# Editing an antibody Fv against an Hpt domain-containing protein

The starting design was an antibody Fv that sat against a helical surface of an Hpt domain-containing protein from Sphingomonadales. No affinity was measured, and every structure and outcome described here is a prediction.

Target sequence: MVDESGNFDSHLAAAAGQDLGLLAELRACFVDSLTQHVDLLGRARCDANWIMAALRLKGLGATFHSSELIDLAGEAVDGAPGDPVVLRKLGRFRDQFTTSH

Starting design: VH: QVQLQQSGPRLVRPSQTLSLTCAISGDSITKLGNFWSWIRQSPSRGLEWLGRTYYVEQWLNDYAVSVKSRITVNPDTSRNQFTLQLNSVTPEDTALYYCARSVLSLTRGNRLYFDYWGQGTLVTVSS VL: QSALTQPASVSGSPGQSITISCTGTSSTIGKKDWVNWYQQHPDKAPKVLLYEVSKRASGVSSRFSGSKSGNTASLTISGLQAEDQADYHCSSRVGFSTVVFGGGTKLTVL

Here is the predicted structure of the unmutated complex.
């Protein structure tokens, strides 16, 4: 977790250079996409929709160098559709970006 | 109407890299739900799935454990094709290599069988 | 070592029914309906016959049927014909991320 957050933050900082506005925009884009795809995963009703939503989360993790998201999404891809445990883990992962504490 | 056309060398020396290309016509390599695989066949081991590439928000790969340390499957969107690179080959990599498509339909929930195959390329690894 | 076990060969006479087995584990076959069957004639690429254990692909004769019980899937060919002489392969998945094949079965029609 600590390494995941540090790796993600380092990647964003490198991508934004010294542009603090761009850094804020990249982070917002990640959070918006993460929120959208976690919601899609929780609403999936068939195997195909579950798998595709989980793959979108995995792709997002790869794009932003988030090892934790990649691992959680992989757990969802290979697990049972609707798994409440992986949904809770992904929800907690998302929430760390939308809370100040 | 989908066709997969393979190309690449048929003889590779041990320790070198095996490289094959699969060109796609009648379909798009970036289409959501399309998965592009390499599969090989030998008399001693039968059919063996090696890995795949597919596009969902980002290019993703899945590789068989047996070759994961040596394999790369790369898309080329501008040419609508994908490649196999298998490093550090040995005579045990001698096989008939196929590329193949499988589909996961968001509307029909298909179970990812291989519906189109390339013509096959027999690759011999020998010194 | 194939992840799925098939008999190496099976034979039958025209008009008979034959069954080819494919045995895996609860995770590859028992709990999931991910078994596919392919027919391969000499010097040709494999062609899908069945998917999701028992569903026939487009254009496939109703003489081909599939089932599973426990960790074993079965392909049954009824009314055996000379053109059925071929290799038959089962496949399944280990989760979404990994595809596995059986070792293949050579069917000889006497």
């Amino acid at each position: 977790m600590v390494d995941e957050s540090g790796n993600f933050d380092s990647h964003l900082a490198a991508a934004a250079g010294q542009d603090l506005g761009l850094l804020a925009e990249l982070r917002a884009c990640f959070v918006d996409s993460l929120t959208q795809h976690v919601d899609l995963l929780g609403r999936a009703r068939c195997d195909a929709n579950w798998i595709m939503a989980a793959l979108r989360l995995k792709g997002l993790g790869a794009t932003f160098h988030s090892s934790e998201l990649i691992d959680l999404a992989g757990e969802a891809v290979d697990g049972a559709p609707g798994d409440p445990v992986v949904l809770r883990k992904l929800g907690r992962f998302r929430d760390q970006f939308t809370t100040s504490h | 109407q989908v066709q997969l056309q393979q190309s690449g060398p048929r003889l590779v020396r041990p320790s070198q890299t095996l490289s094959l290309t699969c060109a796609i016509s009648g379909d798009s390599i970036t289409k959501l739900g399309n998965f592009w695989s390499w599969i090989r066949q030998s008399p001693s081991r039968g059919l063996e799935w090696l890995g795949r590439t597919y596009y969902v928000e980002q290019w993703l790969n899945d590789y068989a454990v047996s070759v994961k340390s040596r394999i790369t499957v790369n898309p080329d969107t501008s040419r609508n094709q994908f490649t196999l690179q298998l490093n550090s080959v040995t005579p045990e990599d001698t096989a008939l290599y196929y590329c193949a498509r499988s589909v996961l339909s968001l509307t029909r929930g298909n179970r990812l069988y291989f519906d189109y195959w390339g013509q096959g390329t027999l690759v011999t690894v020998s010194s | 070592q194939s992840a799925l076990t098939q008999p190496a060969s099976v034979s039958g006479s025209p008009g008979q029914s034959i069954t080819i087995s494919c045995t895996g584990t609860s995770s590859t076959i028992g709990k999931k309906d991910w078994v596919n069957w392919y027919q391969q004639h000499p010097d040709k690429a494999p062609k899908v016959l069945l998917y999701e254990v028992s569903k026939r692909a487009s254009g496939v004769s109703s003489r081909f049927s599939g089932s599973k019980s426990g960790n074993t899937a079965s392909l049954t060919i009824s009314g055996l014909q000379a053109e059925d002489q071929a290799d038959y392969h089962c496949s399944s998945r280990v989760g979404f991320s990994t595809v596995v094949f059986g070792g293949g079965t050579k069917l000889t029609v006497l």

Binder residues are marked HC (heavy chain) or LC (light chain) and numbered sequentially along each chain.

CDR-H2 lay along the target from M52 to A62. HC Y54 rested on target L55, HC V56 touched M52, L55 and R56, and HC E57 formed a salt bridge with R56, while HC Q58 and HC L60 covered G59. CDR-H1 met target M52 and L55, and CDR-H3 met A48, I51 and M52. From CDR-L3, LC F96 lay against target I51, L55 and V77, and both it and LC S97 hydrogen-bonded to D78.

## HC Y54W

Predicted affinity fell with HC Y54W. The parent's tyrosine, in CDR-H2, rested against target L55, whereas the mutant could not be placed reliably on the target. The larger indole may not have fitted the space that held the phenol ring.

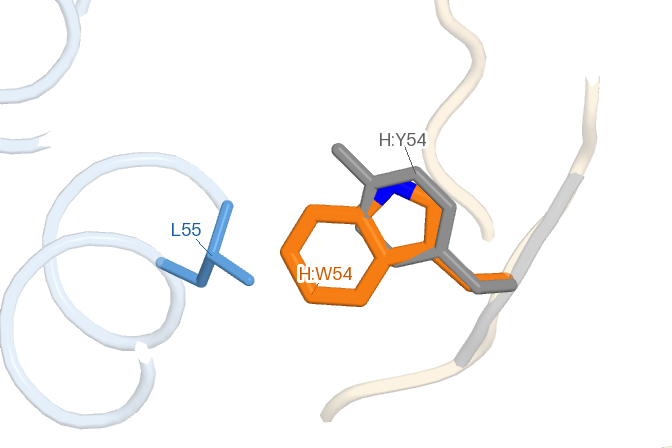
HC Y54W is overlaid on the parent's pose near target L55, with the old side chain gray, the new one orange and the target blue. Each close-up shows one of several predicted models, with close polar atoms joined by dashes; the text goes by what most predictions agree on, which may be fewer bonds.

## LC F96W

LC F96W was disfavored by the calculation. The phenylalanine had occupied a hydrophobic patch formed by target I51, L55 and V77, with a backbone hydrogen bond to D78. The mutant gave no dependable pose. Tryptophan is also aromatic, but its extra bulk may have been hard to accommodate there.

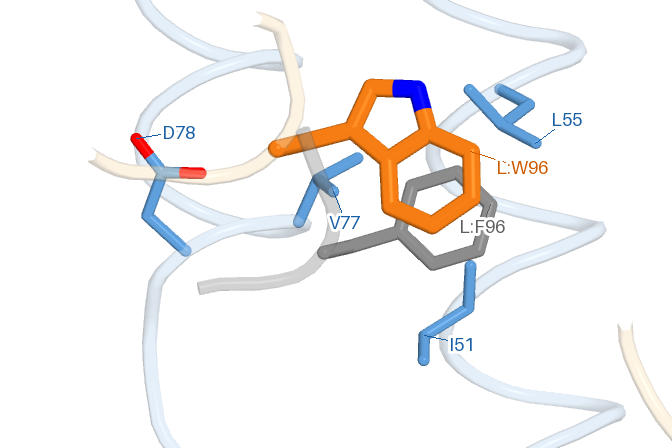
LC F96W is shown with target I51, L55, V77 and D78.

## HC V56T

The HC V56T mutant underperformed in silico. In the parent, this CDR-H2 valine touched target M52, L55 and R56; after the edit, the binding mode was uncertain. Threonine has nearly the same shape but replaces a methyl with a hydroxyl, which suggests a cost for burying a polar group among these side chains.

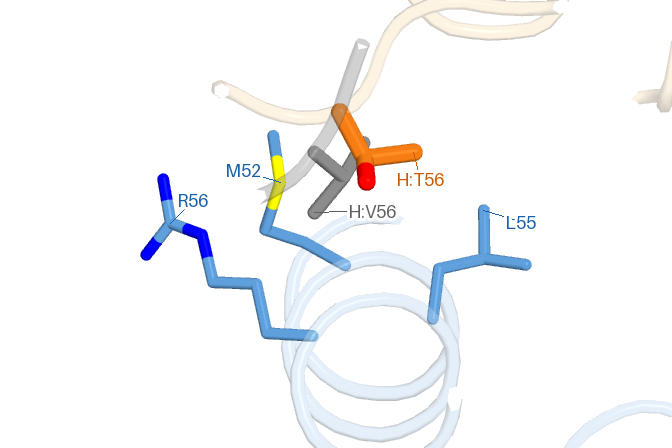
HC V56T appears beside target M52, L55 and R56.

## HC G33L

HC G33L was predicted to strengthen binding, and the mutant became the parent. The CDR-H1 glycine had only grazed target M52, and the leucine only brushed I51, M52 and L55, but the Fv shifted on the target.

HC F35 and HC Y54 lost their packing against target L55, and HC V56 left M52. In exchange, HC Y54 hydrogen-bonded to target K58, LC W34 settled against D78, and LC R93 formed a salt bridge with that aspartate. The benefit probably came more from this rearrangement than from the leucine's own contacts.

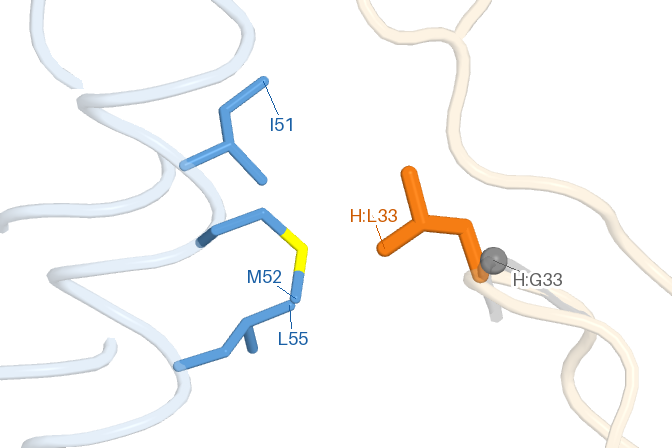
HC G33L is shown with target I51, M52 and L55, with the old binder overlaid on the new pose.

## LC W34R

With LC W34R, predicted affinity decreased. The CDR-L1 tryptophan had leaned on target D78. Arginine instead made a salt bridge to D78 and a hydrogen bond to its backbone, while HC Y54 lost its bond to target K58. Because LC R93 already paired with D78, another positive charge may have added too little to repay these losses.

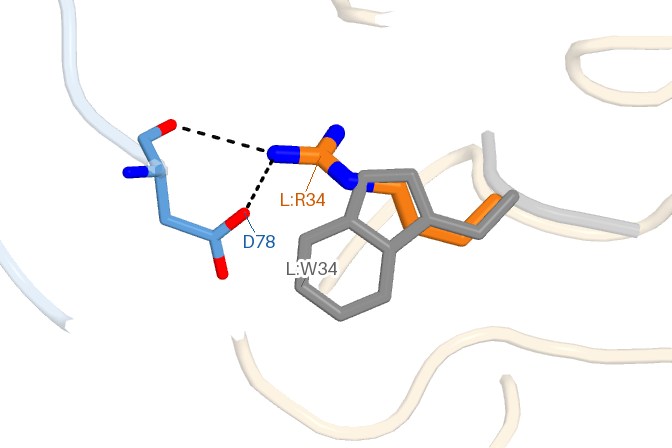
LC W34R is drawn next to target D78.

## HC Q58Y

HC Q58Y was predicted to weaken binding. In the parent, this CDR-H2 glutamine covered target G59 and hydrogen-bonded to T63. Tyrosine kept the G59 contact but not the hydrogen bond. A flexible amide may suit this stretch of helix better than a rigid ring that holds its hydroxyl farther out.

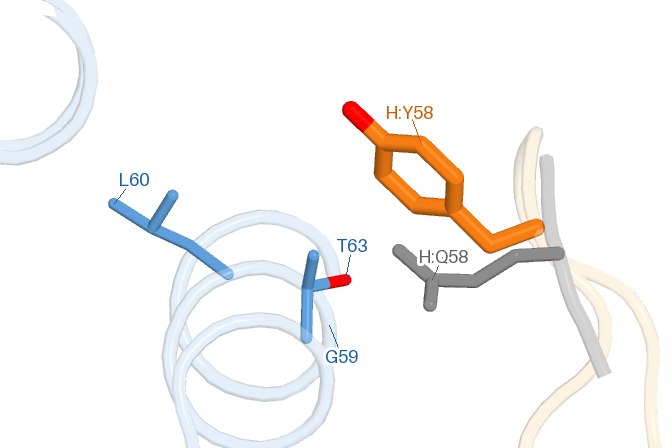
HC Q58Y is shown alongside target G59, L60 and T63.

## HC E57R

Predicted affinity fell sharply with HC E57R. The CDR-H2 glutamate had lain against target R56 and formed a salt bridge with it. Reversing the charge presumably turned that attraction into repulsion, and no trustworthy pose emerged for the mutant.

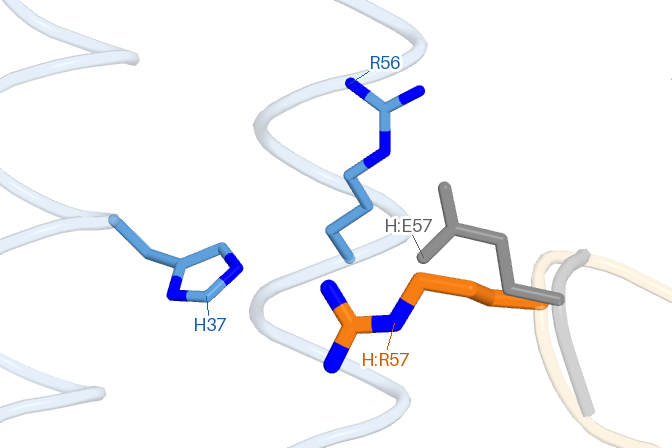
HC E57R is overlaid on the parent's pose, with target H37 and R56.

## HC L106M

HC L106M left predicted affinity about the same, and the parent was kept. The CDR-H3 leucine now rested on target A48, and methionine did likewise, as might be expected of a similarly sized hydrophobic side chain. A hydrogen bond appeared between HC N110 and target D78 but brought no evident net benefit.

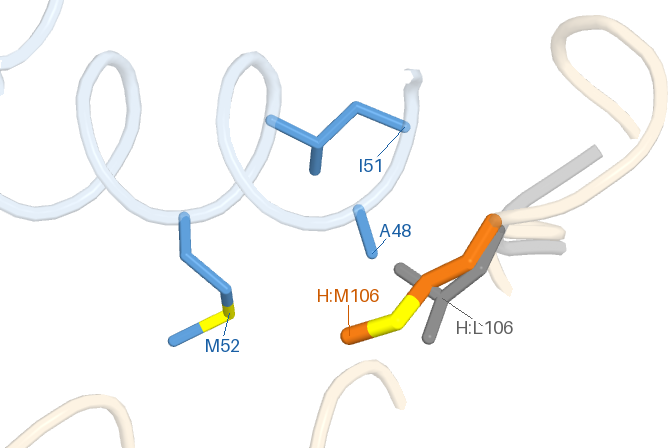
HC L106M appears with target A48, I51 and M52.

## HC Y54Q

The calculation strongly disfavored HC Y54Q. The parent's tyrosine hydrogen-bonded to target K58, and although glutamine can also accept such a bond, the mutant had no well-defined pose. Tryptophan had also underperformed here, in the earlier pose, so neither an aromatic ring nor a polar tip seemed sufficient. Tyrosine's particular shape and reach probably mattered.

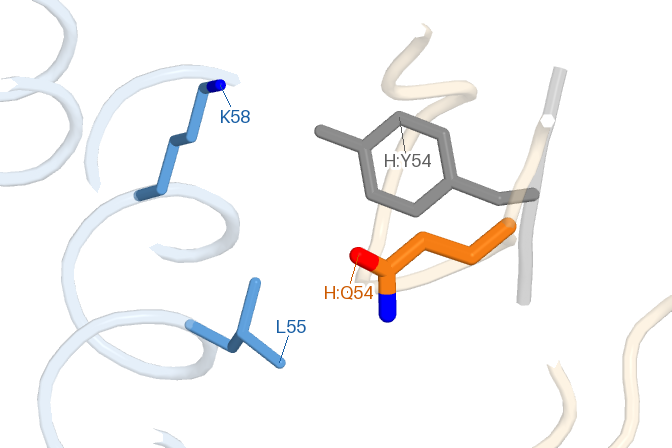
HC Y54Q is shown near target L55 and K58.

## HC N110R

Predicted affinity rose greatly with HC N110R, making HC G33L + HC N110R the parent. The CDR-H3 asparagine had held no persistent contact with the target. Arginine lay against target D47, I51 and D78, formed a salt bridge with D47, and hydrogen-bonded to the backbone of V77 and G79.

This site, where a helix gives way to a loop, offers both acidic side chains and backbone carbonyls. Arginine probably suited it by being long enough to reach and by presenting a charged group that donates hydrogen bonds in several directions.

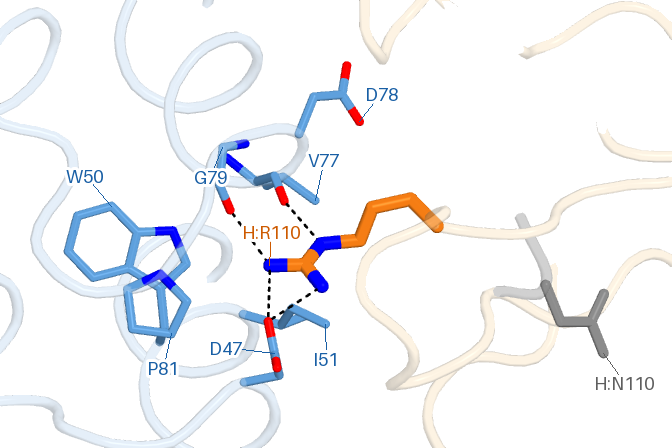
HC N110R is shown with target D47, W50, I51, V77, D78, G79 and P81, with the old binder overlaid on the new pose.

## HC L106T

HC L106T underperformed the new parent in silico. Leucine had sat against target A48, whereas the shorter, more polar threonine only skimmed D47, A48 and I51. Nearby, HC R108 lost the packing and salt bridge that it made with target D47 in the parent. Since methionine had been tolerated, a longer hydrophobic side chain here may help to position CDR-H3.

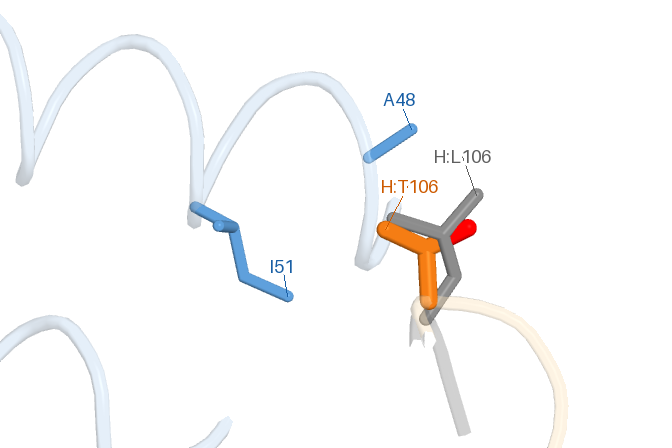
HC L106T is drawn beside target A48 and I51.

## HC E57D

Predicted affinity was essentially unchanged by HC E57D, and the glutamate was retained. The shorter aspartate gave up the packing against target R56 but preserved the salt bridge. This suggested that the negative charge mattered more than the length of the side chain.

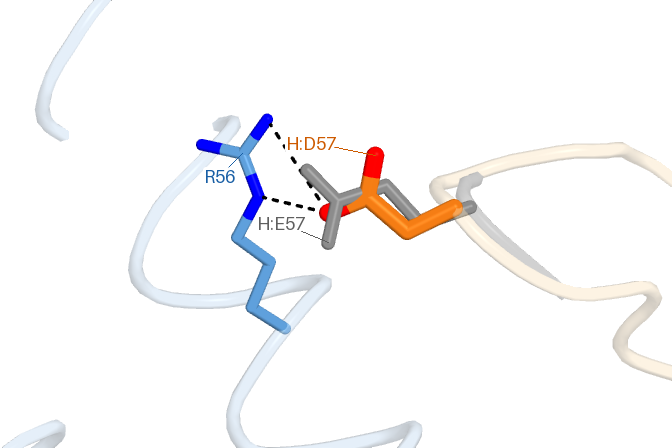
HC E57D appears next to target R56.

## HC E57R in the HC G33L + HC N110R parent

In this parent too, HC E57R was predicted to weaken binding greatly. The edit removed the acidic partner of target R56, and the mutant again could not be positioned with any certainty. The contacts gained through HC R110 apparently could not compensate for like charges facing each other at CDR-H2.

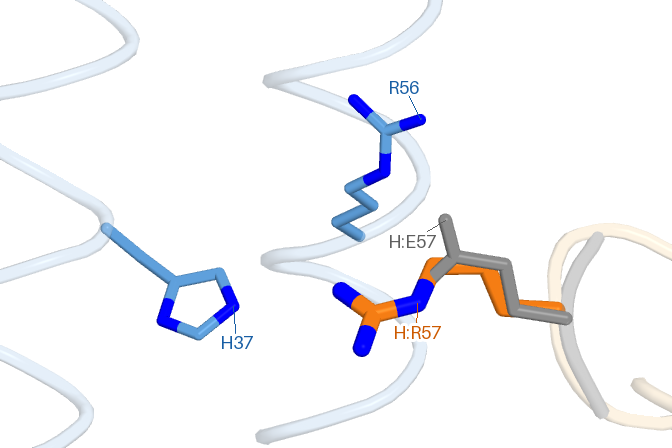
HC E57R is superimposed on this parent's pose, near target H37 and R56.

## HC S102A

HC S102A caused a large decrease in predicted affinity. Neither serine nor alanine made lasting contact with the target, so direct contacts did not explain the result. Elsewhere in CDR-H3, HC R108 lost its salt bridge to target D47 and its packing against D47 and A80. The serine hydroxyl may have supported the loop's conformation.

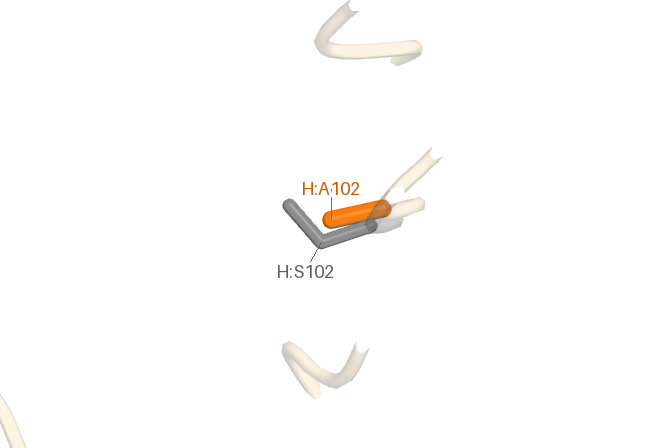
HC S102A is shown with no target residue close enough to draw.

## LC V99W

The LC V99W mutant was disfavored by the calculation. This CDR-L3 position did not engage the target consistently with either side chain. HC L104 gained packing against target I51, but HC R108 lost its hold on D47 and A80. The bulky indole may have displaced CDR-H3 from across the interface between the chains.

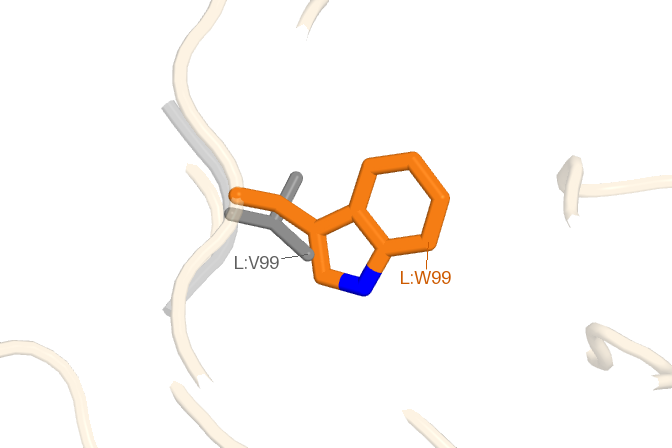
LC V99W is shown without target residues, none being near enough.

## LC G95N

Predicted affinity decreased with LC G95N. Both glycine and asparagine only brushed target D78 from CDR-L3, yet HC R108 again lost its contacts with D47 and A80. Glycine may have allowed a loop shape that asparagine disturbed, though the local contacts offered no clear explanation.

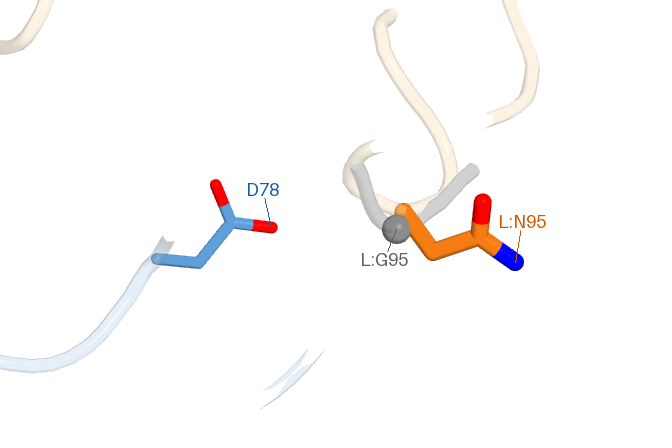
LC G95N is drawn near target D78.

## The final design: HC G33L + HC N110R

The best design carried HC G33L + HC N110R. It far outperformed the starting design in silico, and its interface was predicted with confidence.

Final design: VH: QVQLQQSGPRLVRPSQTLSLTCAISGDSITKLLNFWSWIRQSPSRGLEWLGRTYYVEQWLNDYAVSVKSRITVNPDTSRNQFTLQLNSVTPEDTALYYCARSVLSLTRGRRLYFDYWGQGTLVTVSS VL: QSALTQPASVSGSPGQSITISCTGTSSTIGKKDWVNWYQQHPDKAPKVLLYEVSKRASGVSSRFSGSKSGNTASLTISGLQAEDQADYHCSSRVGFSTVVFGGGTKLTVL

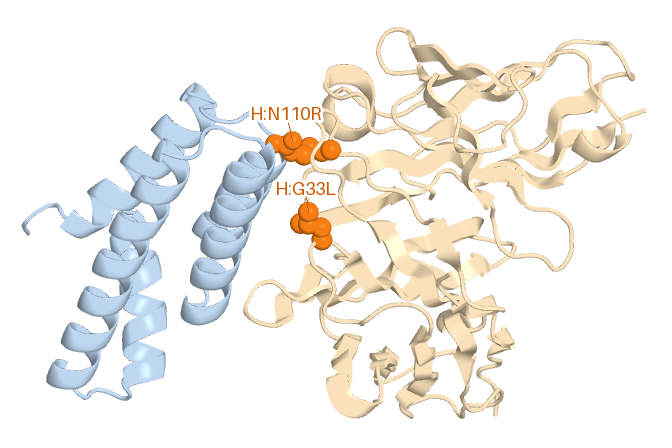
The final complex is shown with the target pale blue, the binder pale orange, and the side chains of HC L33 and HC R110 as orange spheres.

## What the target wants from a binder

The predictions favored a hydrophobic center flanked by complementary charges. In the center, LC F96 lay on target L55 and V77, HC V56 on L55, HC L32 on M52, and HC L106 on A48, where methionine served about as well. Leucine was preferred to glycine at HC 33, probably through its effect on the pose.

On the basic flank, target R56 called for an acid at HC 57, either glutamate or aspartate, while target K58 paired with tyrosine at HC 54 and with the framework residue HC D62. On the acidic flank, the calculation strongly favored arginine at HC 110, reaching target D47 and the backbone of V77 and G79. HC R108 also engaged D47, and LC R93 and LC W34 met D78.

The predictions argued most strongly against a positive charge at HC 57, glutamine at HC 54 and alanine at HC 102. They also disfavored bulkier aromatics at HC 54, HC 58 and LC 96, threonine at HC 56 and HC 106, and arginine at LC 34. HC S102, LC G95 and LC V99 fared better unchanged despite having little or no target contact, possibly because they helped to keep CDR-H3 presented to the acidic flank.